Design review of a minibinder against NAD(P)(+)--arginine ADP-ribosyltransferase

The target is NAD(P)(+)--arginine ADP-ribosyltransferase from Rotaria sp. Silwood1.

Target sequence: MLRFTNVDHEPTRLPPVYGYRTHPLLPLRQALDPILSQIEQLDEFIKIAKTECHFPSEHGLSHEESASIYLYTMDWGEKSLYRVLNAVLREKDRSVLVPWHGYLKLFDTALKKLPSLQINLWRGINSDISKNYKENDVLTWWCFSSCSSAVKVVKQFLGSVSTVFMIEAKNGKAISAYSNLPEENEVILPLGTRLCVVCDALDHASLNIVHLRELTDENDQELTSSFANMGVITPAKPSVGK

Starting binder: MTVKELYEKILDALENGDPEEADRLLVDGVYEILEDGDADIKQLKVLVAFYKNYEDGPDVEELEEILDA

In silico complex, binder last:
């Protein structure tokens, strides 16, 4: 499956994608109206996804939300939704994503209902990009990051010169229960996942290893306040270790 | 020996079709690097975790325990 490898492009320098977050939540077909002309027969693939998706959902996904994940995992060739979307997500001009906001809202809402997994993940890129990763670098991924918990899935797509990401995720979203291809053990890192490079890459002519660890916001910026601010709800906590 | 040099030797053994040598290199190399007293523990942990998952190699539990100490 091609979602697990990026073709020659690293997502670490892409501008943020925020605009979809205020988009209304629409049924799948309506969410995709703005891009229907870009993908031949998309309407028919949407119907297949709504028929074949897993529903009812154990995680409280709506039928439309479940279908949005199923559609993402379907492959019908060069114009498969995930291929078109991921190519657009790699564009530095984020305005090209505006027609996609409805789908991104629906898909992101679906992912947010899934449990956040603390899990080790694998992802590959068929080129040597390890030199772009130095110990303690902080990066944010603004593409969907399709990973697998099964290294065997990633290994089969690696080329003669590759980089493998080993990722300690804290907010991985396992989608196999909603996927057209559950055997891929697919775990998605949501847009905006923050990562730290754990150590300098392990280099080799054929296979380079980059170890990443997800950063959680510490998070609650609202909790770091004076006694006056904390007294509204609970006694203020003292400041520790500035 | 550096962790990068160990990794290189391990991958070269695998590319030469000698996974038993790669297994031996991992185990012996981890102990050798730790004896140097100036080991890059973070990279060594990465190498062990990578090998454990990427290859059907030796039981690394003892190595993991030592590295977590």
């Amino acid at each position: 499956m091609l979602r697990f490898t990026n073709v020659d492009h690293e997502p670490t320098r892409l501008p943020p994608v925020y605009g979809y977050r205020t988009h209304p939540l629409l049924p799948l077909r309506q969410a995709l109206d703005p891009i229907l002309s870009q993908i031949e027969q998309l309407d028919e693939f949407i119907k297949i996804a709504k028929t074949e998706c897993h529903f009812p959902s154990e995680h409280g996904l709506s039928h439309e939300e479940s279908a949005s994940i199923y559609l993402y995992t379907m492959d019908w060739g060069e114009k498969s939704l995930y291929r078109v979307l991921n190519a657009v997500l790699r564009e530095k001009d984020r305005s090209v994503l505006v027609p996609w906001h409805g789908y991104l809202k629906l898909f992101d809402t679906a992912l947010k209902k899934l449990p956040s997994l603390q899990i080790n993940l694998w992802r590959g890129i068929n080129s040597d990009i390890s030199k772009n990763y130095k110990e303690n670098d902080v990066l944010t991924w603004w593409c969907f990051s399709s990973c697998s918990s099964a290294v065997k899935v990633v290994k089969q797509f690696l080329g003669s010169v590759s980089t493998v990401f080993m990722i300690e995720a804290k907010n991985g979203k396992a989608i196999s229960a909603y996927s057209n291809l559950p055997e891929e053990n697919e775990v998605i890192l949501p847009l905006g996942t923050r990562l730290c490079v754990v150590c300098d890459a392990l280099d080799h002519a054929s296979l380079n290893i980059v170890h990443l660890r997800e950063l959680t916001d510490e998070n609650d910026q609202e909790l770091t306040s004076s006694f006056a601010n904390m007294g509204v709800i609970t006694p203020a906590k003292p400041s520790v270790g500035k | 020996m550096t962790v990068k040099e160990l990794y290189e030797k391990i991958l070269d053994a695998l590319e030469n079709g000698d996974p038993e040598e790669a297994d031996r290199l991992l185990v012996d190399g981890v102990y050798e690097i730790l004896e140097d007293g100036d080991a890059d523990i973070k990279q060594l942990k990465v190498l062990v975790a990578f090998y454990k998952n990427y290859e059907d190699g030796p039981d690394v539990e003892e190595l993991e325990e030592i590295l977590d100490a």

However plausible they look, all the structures and binding effects here are computed predictions, not measurements.

The first mutant changes the binder's Lys42 to Phe and Phe50 to Lys, both in helix 3, and ranks far worse than the starting design. Lys42 forms a salt bridge with the target's Glu135, and Phe50 rests against the target's Trp122, Met166, Leu207 and Ile209. The mutant cannot be placed reliably on the target. Putting a charge into that hydrophobic patch is probably costly, though the lost salt bridge may also matter.

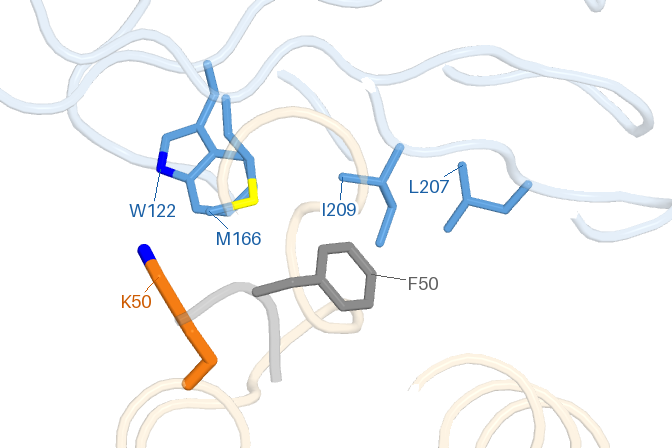
Phe50 to Lys, overlaid on the earlier pose near target Trp122, Met166, Leu207 and Ile209, with the old side chain gray, the new one orange and target residues blue. Dashes in these pictures mark polar contacts in a single prediction; the text counts only contacts that most of the models share.

Tyr7 to Asp, in helix 1, is predicted to be very harmful. The tyrosine lies across target Leu202, Asp203, His204 and Ile209 and hydrogen-bonds to the backbone of Leu207. Aspartate keeps only His204, and its hydrogen bond there seems a poor exchange for the ring's broad coverage.

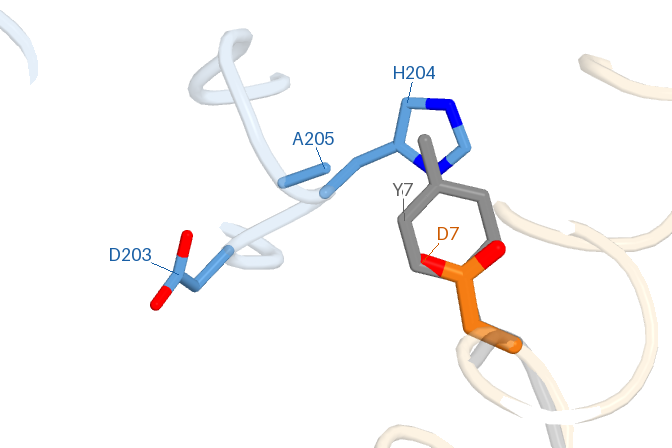
Tyr7 to Asp near target Asp203, His204 and Ala205, with the old binder overlaid on the new pose.

Leu11 to Tyr in helix 1 with Asn53 to Ile in helix 3 is predicted to be harmless, without improving on the start. Tyr11 reaches beyond target His204 to Ser206 and Leu207. Ile53 keeps target Trp122 and adds Val151, which the binder's Tyr54 lets go. The extra contact brings no evident gain.

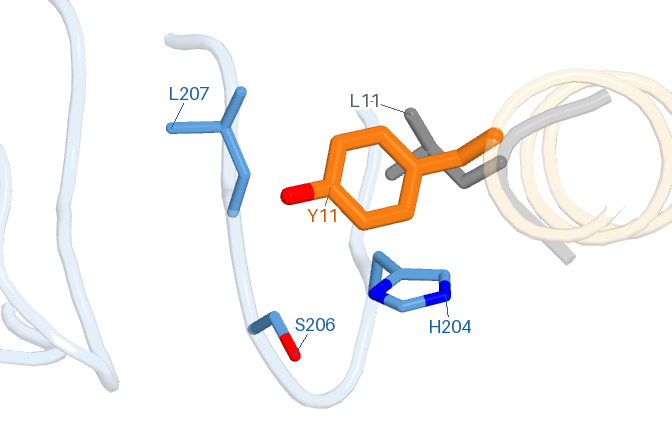
Leu11 to Tyr beside target His204, Ser206 and Leu207.

Asn53 to Gln alone leaves the ranking essentially unchanged. Both amides lean on target Trp122, and the longer one finds no new partner.

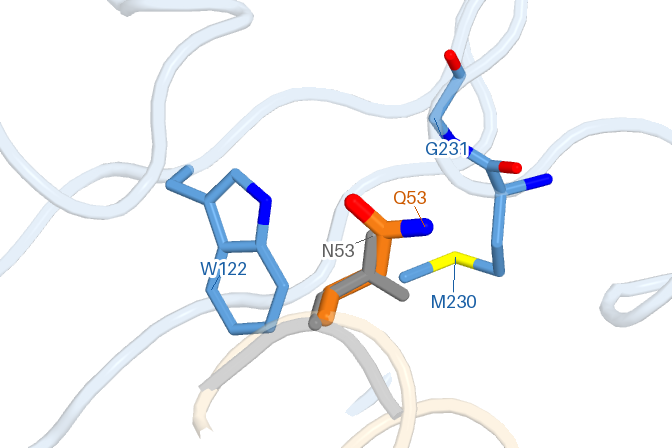
Asn53 to Gln with target Trp122, Met230 and Gly231.

With Lys4 to Arg, in helix 1, the design again ranks about level. Lysine makes a salt bridge with target Asp203, whereas arginine only grazes Leu202 and Asp203. That bridge therefore appears to be worth little.

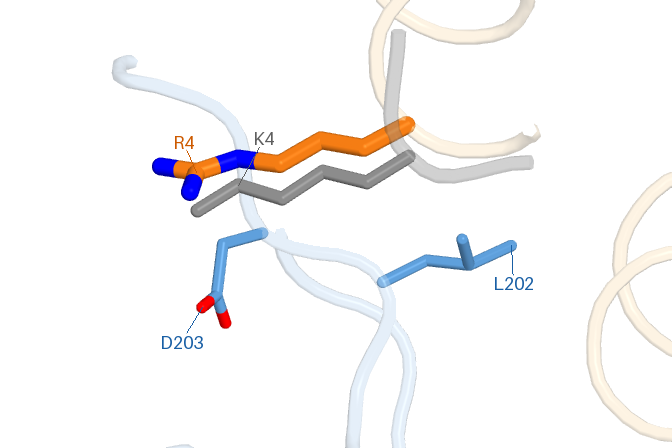
Lys4 to Arg near target Leu202 and Asp203.

Lys4 to Gln is predicted to be helpful, and this mutant becomes the current lead. Glutamine gives up the salt bridge, settles against target Asp203 and hydrogen-bonds to its backbone, while the binder's Glu8 leaves His204. A neutral amide that engages the main chain may suit this loop better than a long, flexible cation.

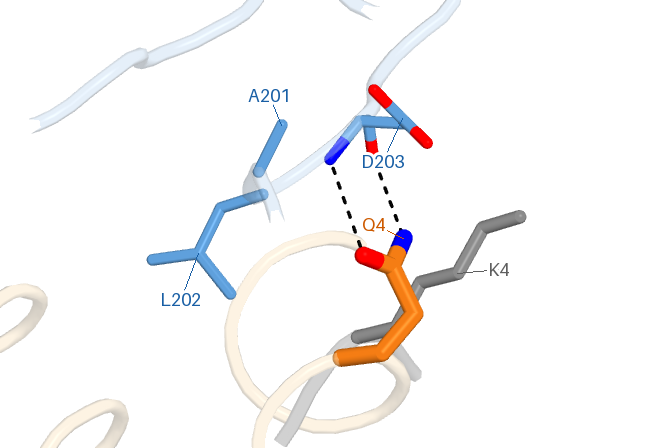
Lys4 to Gln beside target Ala201, Leu202 and Asp203.

Combining Tyr7 to Ala with Phe50 to Leu ranks far worse than the current lead, and no dependable binding position emerges. Alanine cannot span the target loop around His204 as tyrosine does, and leucine offers the Trp122 patch less surface than phenylalanine. Either lost ring, or both, could be responsible.

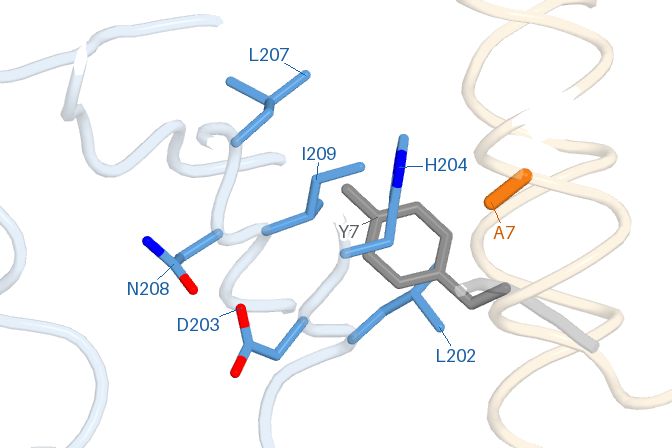
Tyr7 to Ala with target Leu202, Asp203, His204, Leu207, Asn208 and Ile209.

Asp12 to Lys in helix 1, together with Lys42 to Gly, is predicted to be very harmful. In the current lead Asp12 hydrogen-bonds to target His204, but lysine finds no lasting partner. Gly42 loses the salt bridge to target Glu135 and only brushes Cys199. Polar links thus disappear from both helices, and glycine may also loosen helix 3.

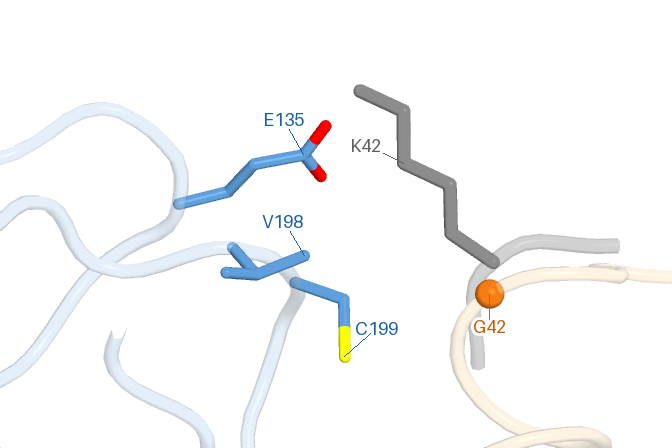
Lys42 to Gly near target Glu135, Val198 and Cys199.

Asp38 to Gly, in a loop, with Val46 to Leu, in helix 3, ranks better. Both substitutions join Gln4 in the current lead. Position 38 stays clear of the target before and after. Valine touches target Cys199 and His211, and leucine extends to Met166, Leu202 and Ile209 as well. The binder's Lys42 also settles against Val198 and Cys199, although Phe50 loses Met166 and Asp40 comes near the like-charged Glu135. Fuller hydrophobic packing by Leu46 is a plausible explanation, but neither substitution is tested alone.

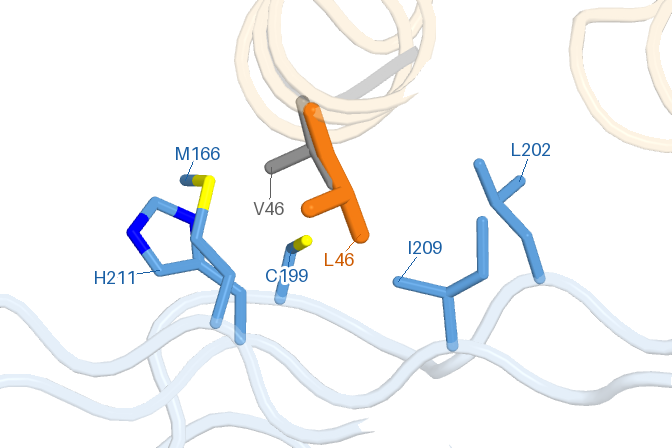
Val46 to Leu among target Met166, Cys199, Leu202, Ile209 and His211.

The mutant pairing Asp12 to His with Phe50 to Leu ranks much worse. His12 loses the hydrogen bond to target His204, and Leu50 keeps Trp122 and Ile209 but falls short of Leu207. The salt bridge from the binder's Glu55 to target Lys155 also goes. Leucine may be too small here, though its effect cannot be separated from the loss of Asp12.

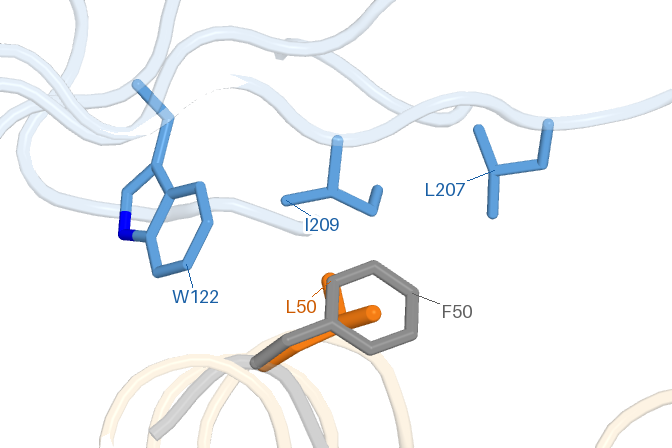
Phe50 to Leu beside target Trp122, Leu207 and Ile209.

Asp12 to Ser plus Asp40 to Ile, a loop substitution, is predicted to be severely harmful, and the binder's placement becomes uncertain. Removing Asp40 might be expected to ease repulsion from target Glu135. Any such benefit seems outweighed, perhaps by losing the Asp12 bond to target His204 or by exposing a hydrophobic side chain on the loop.

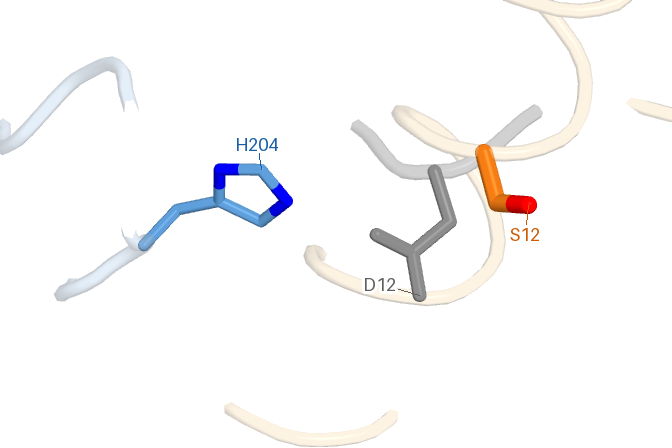
Asp12 to Ser near target His204, with the mutant overlaid on the earlier pose.

Tyr7 to Asn ranks worse than the current lead. Asparagine only skims target Leu202, Asp203, His204 and Ile209, and the backbone hydrogen bond to Leu207 is gone. The binder's Gln4 and Glu8 pick up contacts with Leu202 and His204, apparently without compensating. Since a neutral residue also loses ground, aspartate's charge is unlikely to be the whole of the earlier problem.

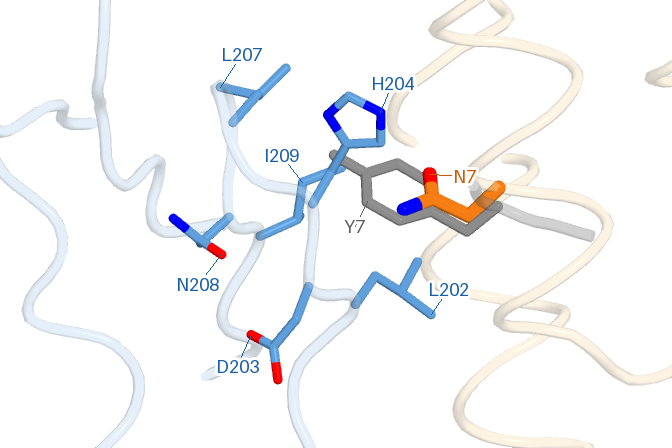
Tyr7 to Asn with target Leu202, Asp203, His204, Leu207, Asn208 and Ile209.

Asn53 to Gln, now on the current lead, is predicted to be harmless. Glutamine retains asparagine's contacts with target Trp122 and Val151 and adds a hydrogen bond to Trp122. The bond yields no clear advantage, possibly because it replaces one made with water.

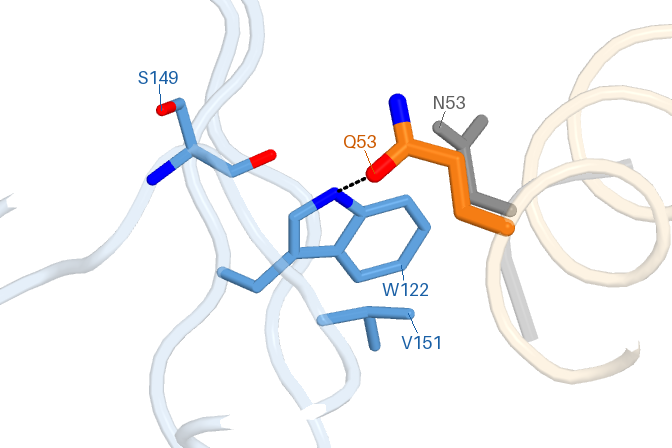
Asn53 to Gln near target Trp122, Ser149 and Val151.

Glu15 to Ala in helix 1 with Leu46 to Met ranks about the same, so the current lead stands. Alanine drops the hydrogen bond to target Ser206. Methionine keeps leucine's partners and adds target Ala201 and Val210, while the binder's Gln43 and Leu47 lose Leu202. The packing looks redistributed more than improved.

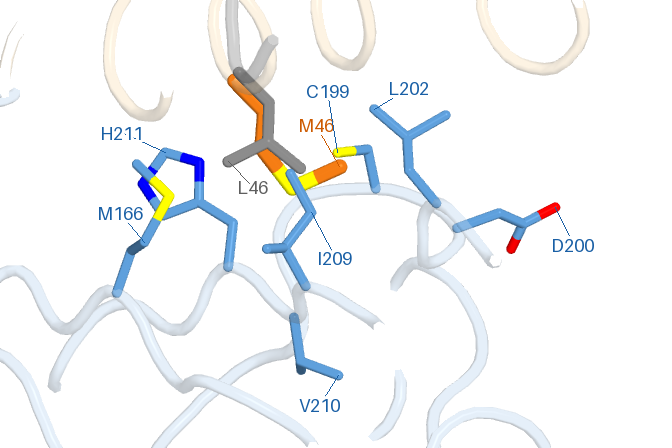
Leu46 to Met among target Met166, Cys199, Leu202, Ile209, Val210 and His211.

Glu15 to His with Leu47 to Trp, in helix 3, is predicted to be very harmful. His15 loses target Ser206. Where leucine touches only target Leu202, tryptophan also reaches His204 and hydrogen-bonds to it. However, the binder shifts, pulling Gln4 off Asp203 and Tyr7 off Leu202. The bulky ring probably displaces contacts more useful than those it adds.

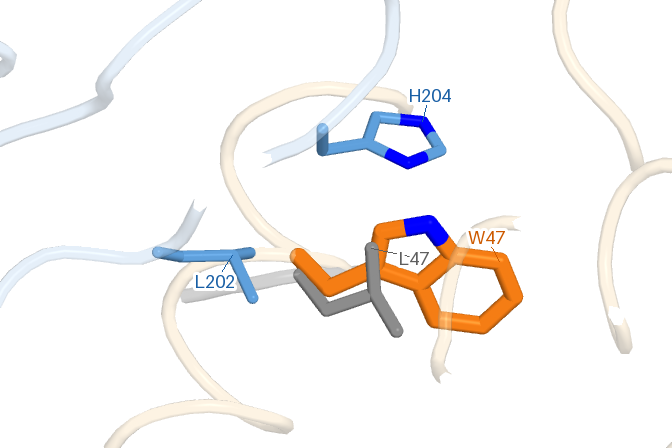
Leu47 to Trp beside target Leu202 and His204.

Asp12 to Ser with Leu47 to Phe ranks far worse. Serine does not hold target His204. Phenylalanine still meets target Leu202, but Lys42, Gln43 and Leu46 in the same helix lose Val198, Leu202 and Cys199, respectively. This suggests crowding by the ring, although the loss of Asp12 could also account for the drop.

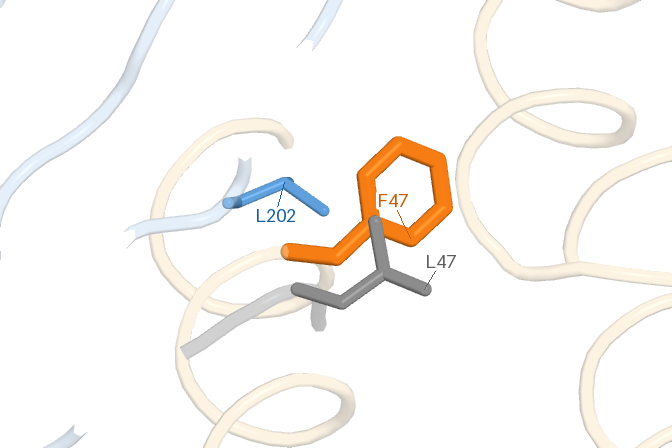
Leu47 to Phe beside target Leu202.

Glu15 to Gly with Ala49 to Asn, in helix 3, makes no appreciable difference to the ranking. Asn49 touches target Met166 as alanine does, and Gly15 gives up the hydrogen bond to Ser206, which again appears dispensable.

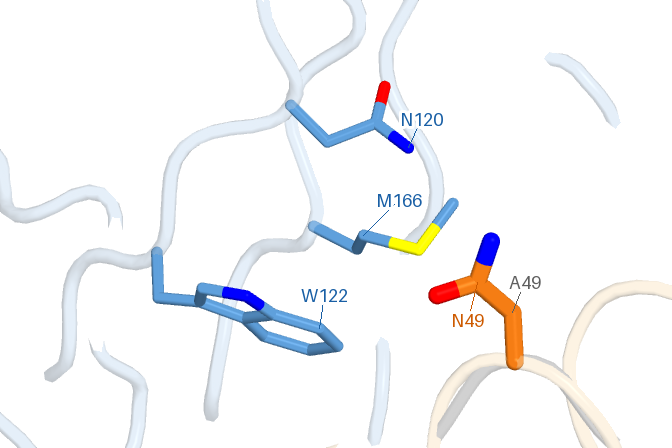
Ala49 to Asn near target Asn120, Trp122 and Met166.

The best design overall carries Lys4 to Gln, Asp38 to Gly and Val46 to Leu. It ranks far better than the start, and its interface is predicted with confidence.

Final binder: MTVQELYEKILDALENGDPEEADRLLVDGVYEILEDGGADIKQLKLLVAFYKNYEDGPDVEELEEILDA

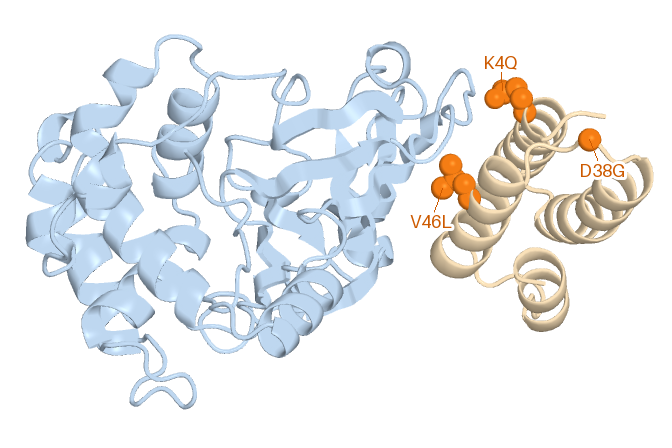
The whole final complex, with the target pale blue, the binder pale orange and the side chains that differ from the start as orange spheres.

Against this target, the predictions favor a binder that covers the hydrophobic surface of Trp122, Met166, Leu207 and Ile209 while holding the loop from Cys199 to His204. In binder helix 1, they favor tyrosine at position 7, for its broad ring and its hydrogen bond to the target backbone, and glutamine over lysine or arginine at position 4. Asp12, which bonds to target His204, looks worth keeping: every mutant replacing it ranks far worse, though each has a second substitution.

In helix 3, the predictions favor phenylalanine at position 50, leucine or methionine at 46, leucine at 47, and lysine at 42 facing target Glu135, all on evidence from paired substitutions. Gly38 accompanies Leu46 and may share the credit. The binder's Gln43 and Tyr54 hydrogen-bond to the target backbone and Glu55 pairs with target Lys155, but none is varied. Positions 11, 15, 49 and 53 appear to allow some change without gain.

The predictions argue against small polar residues at position 7 and, less directly, against a smaller or charged residue at 50 or an aromatic ring at 47. They give little reward for added contacts as such, least of all when established ones are displaced.